Designing an antibody Fv against a Halobacteriales thioredoxin

The binder covers a strongly acidic surface of the thiol reductase thioredoxin from Halobacteriales, made up of several strands, a short helix and the adjoining loops. All structures and binding outcomes here come from computational prediction, not from experiment.

Target sequence: MSVSLMDFHADWCGPCKTQDPILDELKNDWGDRFDLEKVNVDEEQDVANEYQVRSLPTLIVENDDGVVERFVGVTQREDIEDALERAGA

Starting Fv: VH: EVKLVESGGGLVQPGGSRKLSCAASGFTFRRYVMAWVRQAPGKGPEWVAFILRMLGITYYADTVTGRFTISRENAKNTLYLEMSSLRSEDTAMYYCARRGPGDTYGKILDYWGQGTSVTVSS VL: DVVMTQTPLSLPVSLGDQASISCRSSQSLLTSSGNTFLHWYLQKPGQSPKLLIYKVSNRFSGVPDRFSGSGSGTDFTLKISRVEAEDLGVYFCSQSSYIPITFGGGTKLEIK

Structure prediction before any mutation:
């Protein structure tokens, strides 16, 4: 079961900068247990639309079966970890 | 190593049909937008279609809309192109290509397969 | 659709020469996000295109530093500082700022 965490962001998004260190620490601690993917909505508008991302930051936890969890707004590490475990990470 | 292997090409009569396949390996297939690109002899490449990730939203070039269908099976790491109402101008090498991930590569086709040839001739 | 025009169509060189290939787009490739999605590919004989340069000037993984890209707006250039035998083939520029993505007709780099 492959697990990914998608971080939808943009250069103009202030709250995304608050989210970034939380994700960096999480990825450092969890390592290869999941893939961290940063999606710039100004560069990949079609992917952002596919996932119906309407505000930033938005985090999506996804595995081989589909979307497991969606978070809108700055999200704390504990909530992300719970979603990653439910996805099979 | 990223690897894309196309198959299913060959000689087809005008008005005929053909289904191409692309086997992907070396990356998490479901995370990538995938494309078909074709290249007629002596010409530059021509984009044919995109298919997005999990929901499989599709985009087509005007030259193939209504005749070609792109699809994917993420569980099998396989991309498809169903072609119908084939014309002589569809004669080309058909490449499977991956669109680069994340915010670095956005809209670039970073890896291409070796291609499979489709010849439409009477 | 954005038309990509390459010059020259054929570029004969001696090994060790500097080579320069031009690509012009029918409209500006600068997007509202400030990105310019102009790319270069090399297609060696009997092979598929391989990415060399993305977003004007960034070398793709494994591409030697003798390759460089530059330009803005509608005018772009690929330079090879010292041509080697492995560099021979057909070079294509491509834009992905707009759908449909489009490619140039190619520039054949060959031994004179």
């Amino acid at each position: 079961m492959s697990v990914s965490l998608m971080d939808f962001h943009a250069d103009w998004c202030g709250p995304c900068k608050t989210q970034d260190p939380i994700l960096d620490e999480l990825k450092n601690d969890w390592g290869d247990r999941f893939d961290l993917e940063k999606v710039n909505v100004d560069e990949e508008q079609d992917v952002a639309n596919e996932y119906q991302v309407r505000s930033l930051p938005t985090l999506i936890v996804e595995n081989d079966d589909g979307v497991v969890e969606r978070f809108v707004g700055v999200t704390q590490r504990e909530d992300i970890e719970d979603a990653l475990e439910r996805a099979g990470a | 190593e990223v690897k894309l292997v196309e198959s299913g090409g060959g000689l087809v009569q005008p008005g005929g049909s053909r289904k191409l396949s692309c086997a992907a390996s070396g990356f998490t297939f479901r995370r990538y937008v995938m494309a078909w690109v074709r290249q007629a002899p002596g010409k530059g490449p021509e984009w044919v279609a995109f298919i997005l990730r999990m929901l499989g939203i599709t985009y087509y070039a005007d030259t193939v809309t209504g005749r070609f269908t792109i699809s994917r099976e993420n569980a099998k790491n396989t991309l498809y192109l169903e072609m119908s109402s084939l014309r002589s101008e569809d004669t080309a090498m058909y490449y499977c290509a991956r669109r680069g991930p994340g915010d670095t590569y956005g809209k670039i086709l970073d890896y291409w397969g070796q291609g499979t040839s489709v010849t439409v001739s009477s | 659709d954005v038309v990509m025009t390459q010059t020259p169509l054929s570029l004969p060189v001696s090994l060790g020469d500097q080579a320069s290939i031009s690509c012009r787009s029918s409209q500006s490739l600068l997007t509202s996000s400030g990105n310019t999605f102009l790319h270069w590919y090399l297609q060696k004989p009997g092979q598929s295109p391989k990415l060399l340069i993305y977003k004007v000037s960034n070398r793709f993984s494994g591409v030697p530093d003798r390759f460089s890209g530059s330009g803005s707006g509608t005018d772009f250039t690929l330079k090879i500082s010292r041509v080697e035998a492995e560099d021979l083939g057909v070079y294509f520029c491509s834009q992905s700022s707009y759908i449909p993505i489009t490619f140039g007709g190619g520039t054949k780099l060959e031994i004179k």

Numbering is sequential along each chain rather than by an antibody scheme. Binder residues are marked heavy or light, and unmarked residues belong to the target. Each round mutates the running best, initially the starting Fv.

Round 1. Heavy G106→R replaces a CDR-H3 glycine that only grazes E44. The variant underperforms in silico. The arginine lies against E43 and E44 and forms a salt bridge with E43, but the backbone of heavy G102 loses its hydrogen bond to E44. The added bulk may disturb the loop more than the charge pair repays.

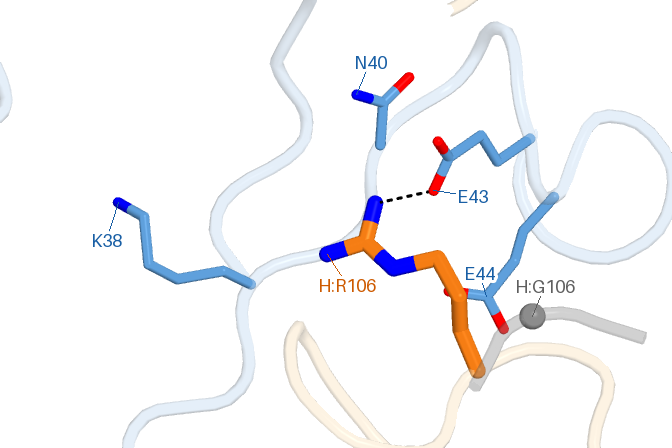
Heavy G106→R with target K38, N40, E43 and E44; in close-ups the old side chain is gray, the new one orange and target residues blue. Here and below, any dashes link polar atoms that lie close in one sampled model; some don't hold up in repeat predictions, and the text doesn't count them.

Round 2. Heavy R53→N and heavy G100→N come together. The CDR-H2 arginine pairs with E37 and bonds to E50 through its backbone, while the CDR-H3 glycine brushes E44. Predicted affinity falls. The binder settles differently: heavy N53 bonds to Q45, heavy N100 finds no lasting partner, and heavy R30 releases S2 and S4. Either mutation could be responsible.

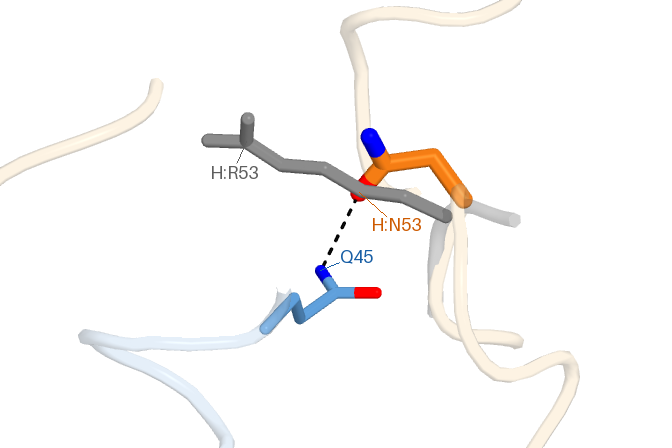
Heavy R53→N with target Q45, the old binder laid onto the new pose.

Round 3. Heavy G56→Y puts a ring in CDR-H2, where the glycine has only marginal contact with E50. It is predicted to be tolerated, with no real gain, so the running best stays. The tyrosine hardly reaches E50 either, suggesting that it points away from the interface.

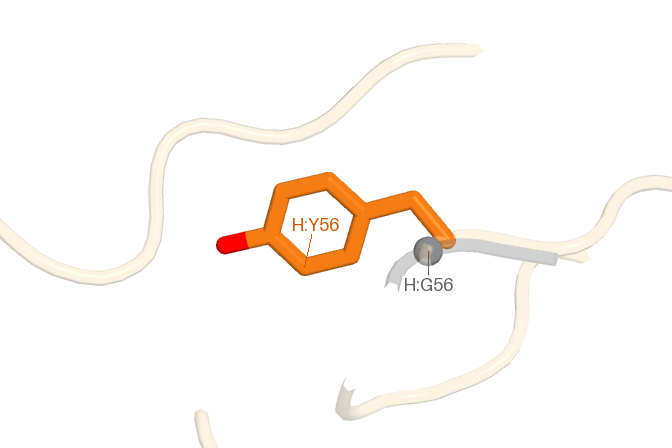
Heavy G56→Y, with no target residue near enough to draw.

Round 4. Heavy R30→Q is paired with heavy D103→E. The CDR-H1 arginine bonds to S2 and S4, rests on N63 and forms salt bridges with E62 and D64. The CDR-H3 aspartate bonds to H9, pairs backbone to backbone with K38 and touches N40. By the model, the variant is far less likely to bind. Glutamine keeps only a hydrogen bond to D64, and glutamate only the one to H9. Both networks thin out, and both losses may contribute.

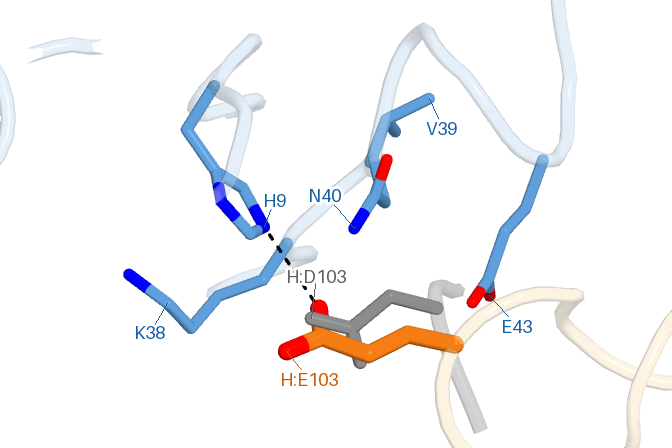
Heavy D103→E with target H9, K38, V39, N40 and E43.

Round 5. Heavy R99→K changes the CDR-H3 residue that forms salt bridges with both E44 and D46. The design ranks far worse, and the model cannot place it reliably on the target. Since the charge is unchanged, arginine's broad guanidinium group is probably needed to span the two carboxylates.

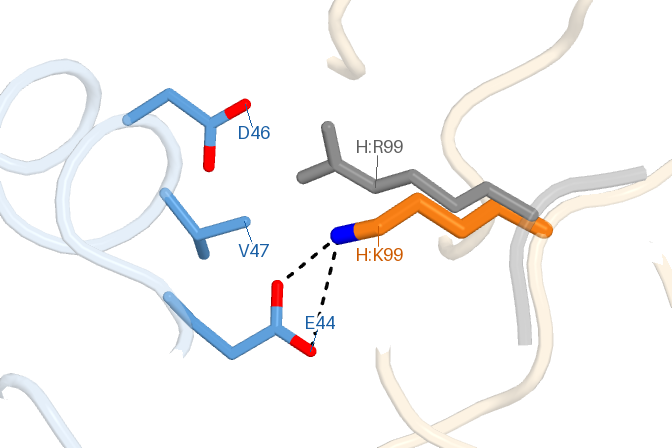
Heavy R99→K with target E44, D46 and V47.

Round 6. Heavy D103→E returns, now with heavy G106→K. The aspartate contacts H9, K38 and N40, and the glycine skims E44. This pair underperforms in silico. Glutamate again holds only H9, lysine leans on E44, and heavy G102 loses its bond to E44 as in round 1. Either substitution may strain CDR-H3.

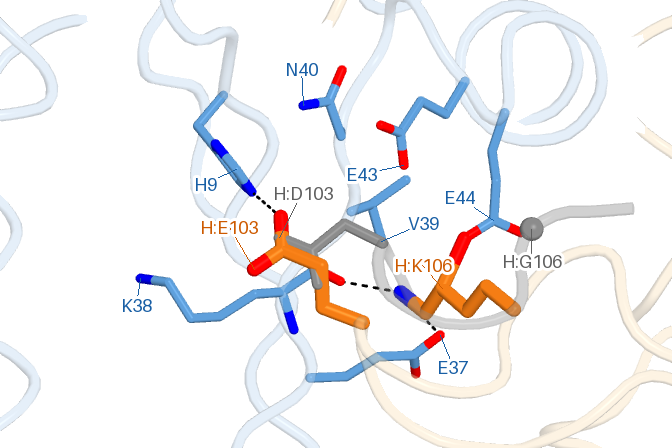
Heavy D103→E and heavy G106→K with target H9, K38, N40, E43 and E44.

Round 7. Heavy G106→F tries an aromatic side chain in place of the glycine beside E44. Predicted affinity drops, although the ring rests against E43 and E44. Charged and nonpolar replacements have now both accompanied a decline, so the loop may need glycine's small size or flexibility.

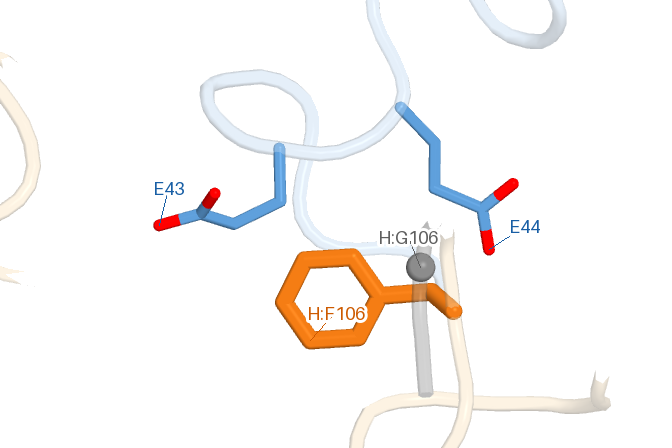
Heavy G106→F with target E43 and E44.

Round 8. Heavy D103→Q removes the charge from the residue contacting H9, K38 and N40. The ranking is essentially unchanged, and the mutation is not kept. Glutamine retains the H9 bond and lies against K38, so a negative charge appears unnecessary here.

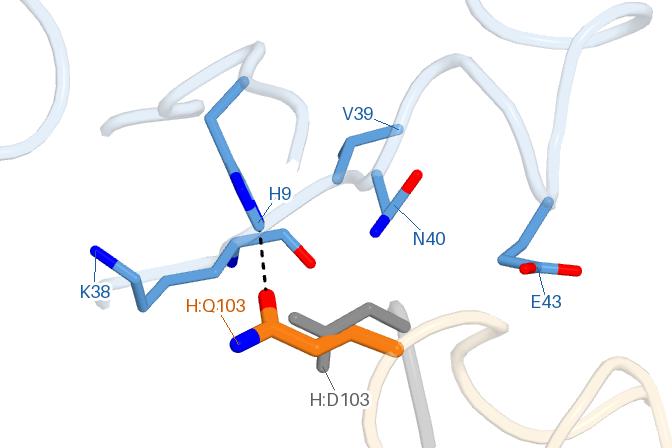
Heavy D103→Q with target H9, K38, V39, N40 and E43.

Round 9. Heavy R31→L accompanies heavy Y59→T. The CDR-H1 arginine forms salt bridges with D35 and E37, and the CDR-H2 tyrosine just reaches D46. The model finds this variant less likely to bind. Leucine touches S4 and D35, while threonine has no consistent contact. The lost charge pairs are a plausible cause, though neither mutation is tested alone.

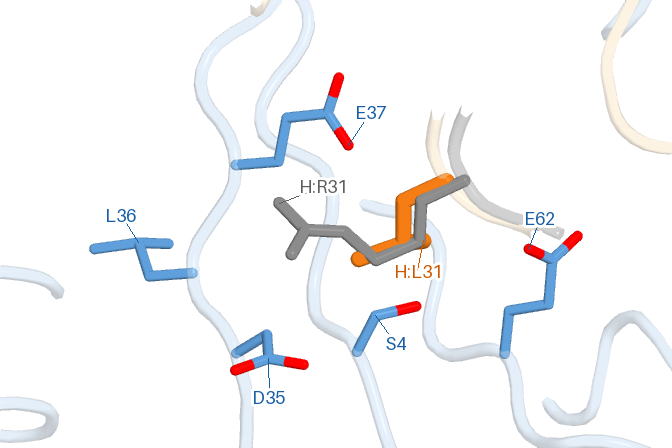
Heavy R31→L with target S4, D35, L36, E37 and E62.

Round 10. Heavy R53→K comes with heavy Y105→W. The arginine holds E37 and, through its backbone, E50; the CDR-H3 tyrosine has no regular partner. The variant outperforms in silico and becomes the running best. Lysine keeps both interactions and adds contact with Y51, while tryptophan stays off the target. Heavy M54 now meets E50 and Y51, and the heavy G56 backbone bonds to E50, although CDR-H1 loses some contacts. A snugger CDR-H2 may explain the gain, but the tryptophan could also act indirectly.

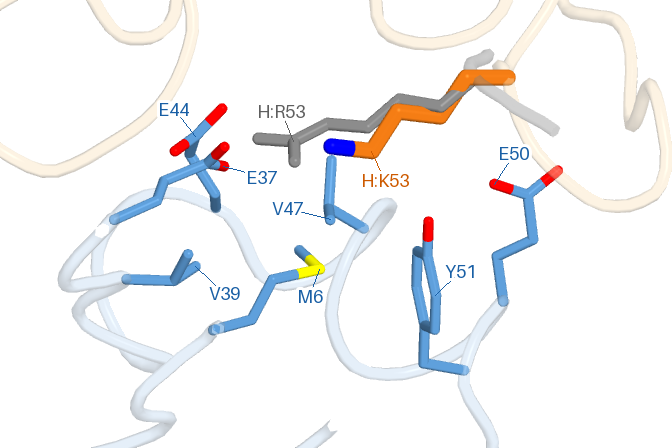
Heavy R53→K with target M6, E37, V47, E50 and Y51.

Round 11. Heavy P101→R replaces a CDR-H3 proline in glancing contact with E37 and E44. Predicted affinity rises sharply, and the mutation is carried forward. The arginine forms salt bridges with D35 and E37, while heavy R30 regains a bond to S2 and heavy R31 its close contact with D35. A long, positive side chain seems well placed to reach this acidic pair.

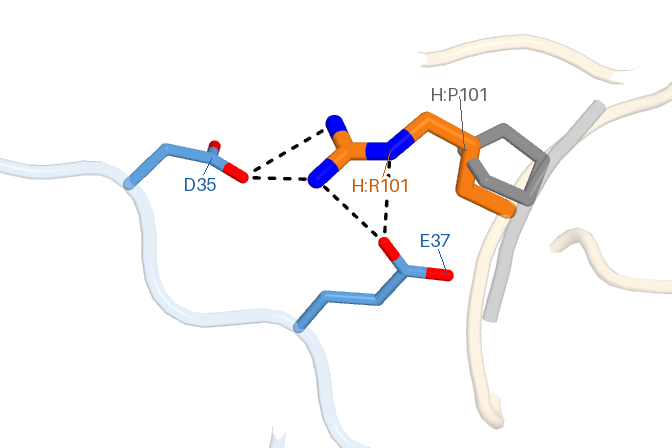
Heavy P101→R with target D35 and E37.

Round 12. Heavy R30→G is combined with heavy L55→I. The arginine engages S2, E62, N63 and D64, and the CDR-H2 leucine both rests on E50 and bonds to it through its backbone. The combination is predicted to be highly damaging. Glycine loses the whole network, and isoleucine keeps only the backbone bond. Together with round 4, this suggests the arginine matters, though both rounds include a second mutation.

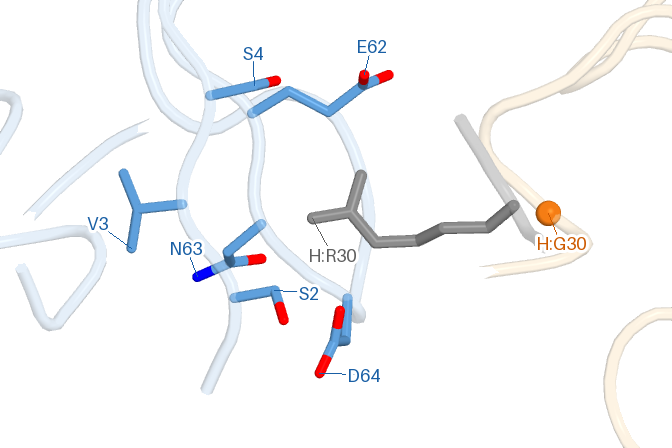
Heavy R30→G with target S2, V3, S4, E62, N63 and D64.

Round 13. Light S33→T and light I101→P are made together. The CDR-L1 serine now touches and bonds to E43, whereas the CDR-L3 isoleucine has no persistent contact. The result ranks better, and both mutations join the running best. Threonine keeps the E43 interactions and also meets D42; proline remains off the target. The extra methyl may improve the fit, or proline may stiffen its loop.

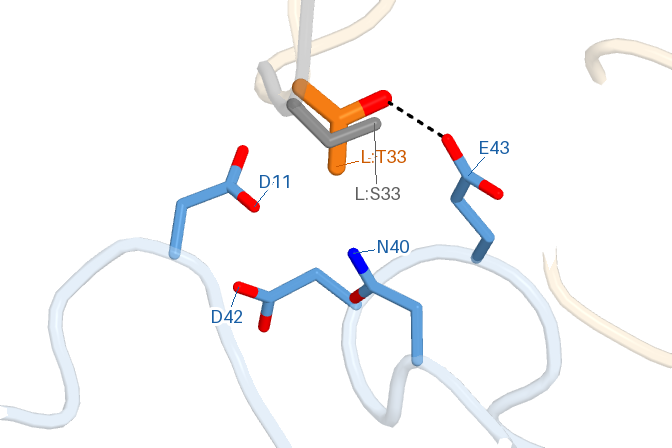
Light S33→T with target D11, N40, D42 and E43.

Round 14. Heavy G100→N is tried alone, at the glycine that brushes E44. It underperforms badly in silico. Asparagine scarcely contacts the target, and neighbouring heavy R99 loses its salt bridge to E44. The loop probably needs a glycine here, which may also account for part of round 2.

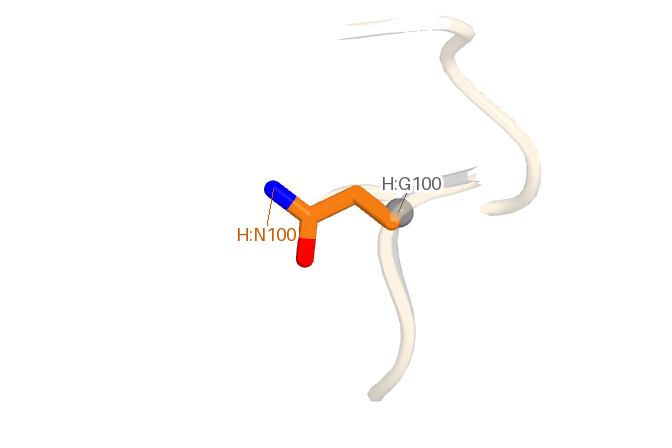
Heavy G100→N, with no target residue within drawing range.

Round 15. Heavy V33→A trims a CDR-H1 valine in faint contact with V47. Predicted affinity falls steeply. Alanine loses that contact, and heavy R30 trades its bonds to S2 and S4 for the backbone of N63 and D64. So slight a direct contact hardly explains the drop; the valine may support the surrounding loops.

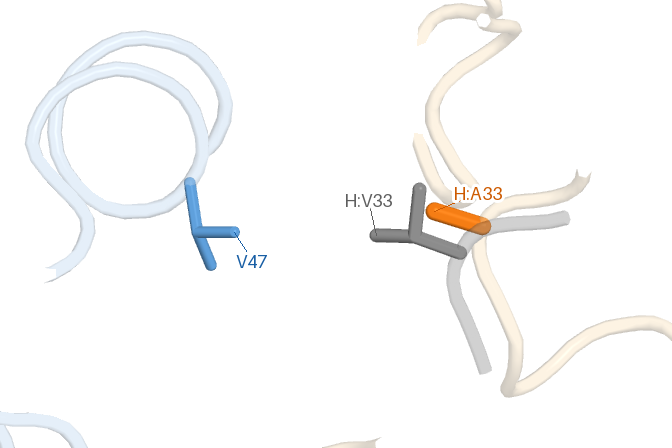
Heavy V33→A with target V47.

Round 16. Heavy R99→Y is joined by light T33→K. The arginine bridges E44 and D46, and the threonine touches D42 and bonds to E43. The design ranks far worse, with no dependable placement on the target. Given round 5, losing the arginine could be sufficient, leaving the lysine's effect unknown.

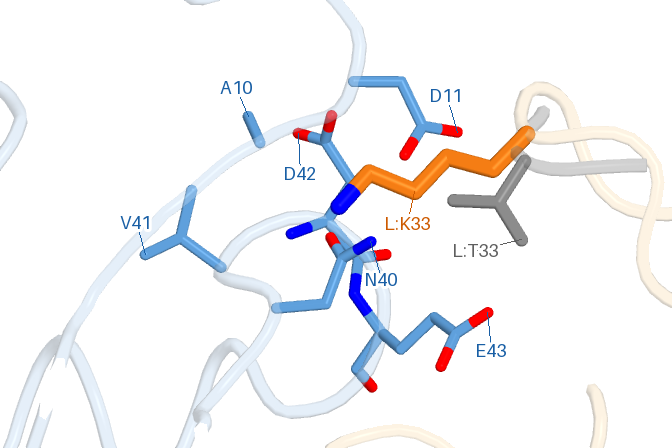
Light T33→K with target D11, N40, D42 and E43, the variant laid onto the earlier design's pose.

The best design overall comes from round 13 and carries heavy R53→K, heavy P101→R, heavy Y105→W, light S33→T and light I101→P. It ranks far better than the start, and its interface is predicted with confidence.

Final Fv: VH: EVKLVESGGGLVQPGGSRKLSCAASGFTFRRYVMAWVRQAPGKGPEWVAFILKMLGITYYADTVTGRFTISRENAKNTLYLEMSSLRSEDTAMYYCARRGRGDTWGKILDYWGQGTSVTVSS VL: DVVMTQTPLSLPVSLGDQASISCRSSQSLLTSTGNTFLHWYLQKPGQSPKLLIYKVSNRFSGVPDRFSGSGSGTDFTLKISRVEAEDLGVYFCSQSSYIPPTFGGGTKLEIK

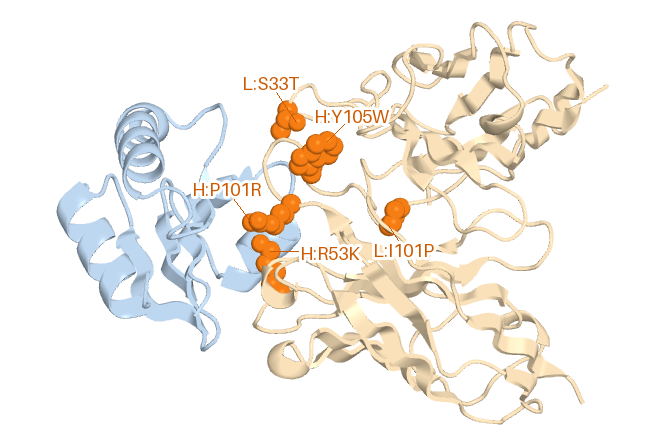
The final complex, with the target pale blue, the binder pale orange and side chains that differ from the start as orange spheres.

On this target, the predictions favor positive side chains placed to reach clustered carboxylates. The clearest cases are heavy R99 at E44 and D46, and heavy R101 at D35 and E37. Paired mutations also support heavy R30 at E62 and D64, heavy R31 near D35, and a positive residue, lysine in the best design, at heavy 53 facing E37. Around these, the modelled interface uses the CDR-H2 backbone to hold E50, aspartate or glutamine at heavy 103 to bond to H9, and a small hydroxyl side chain at light 33 to meet E43.

The predictions argue against replacing heavy R99, even with lysine, shrinking heavy V33, or adding side chains at heavy G100 and heavy G106. Glutamate at heavy 103 is suspect, though never tested alone. Even on so acidic a surface, an extra salt bridge is not predicted to help if it comes at the expense of CDR-H3's fit.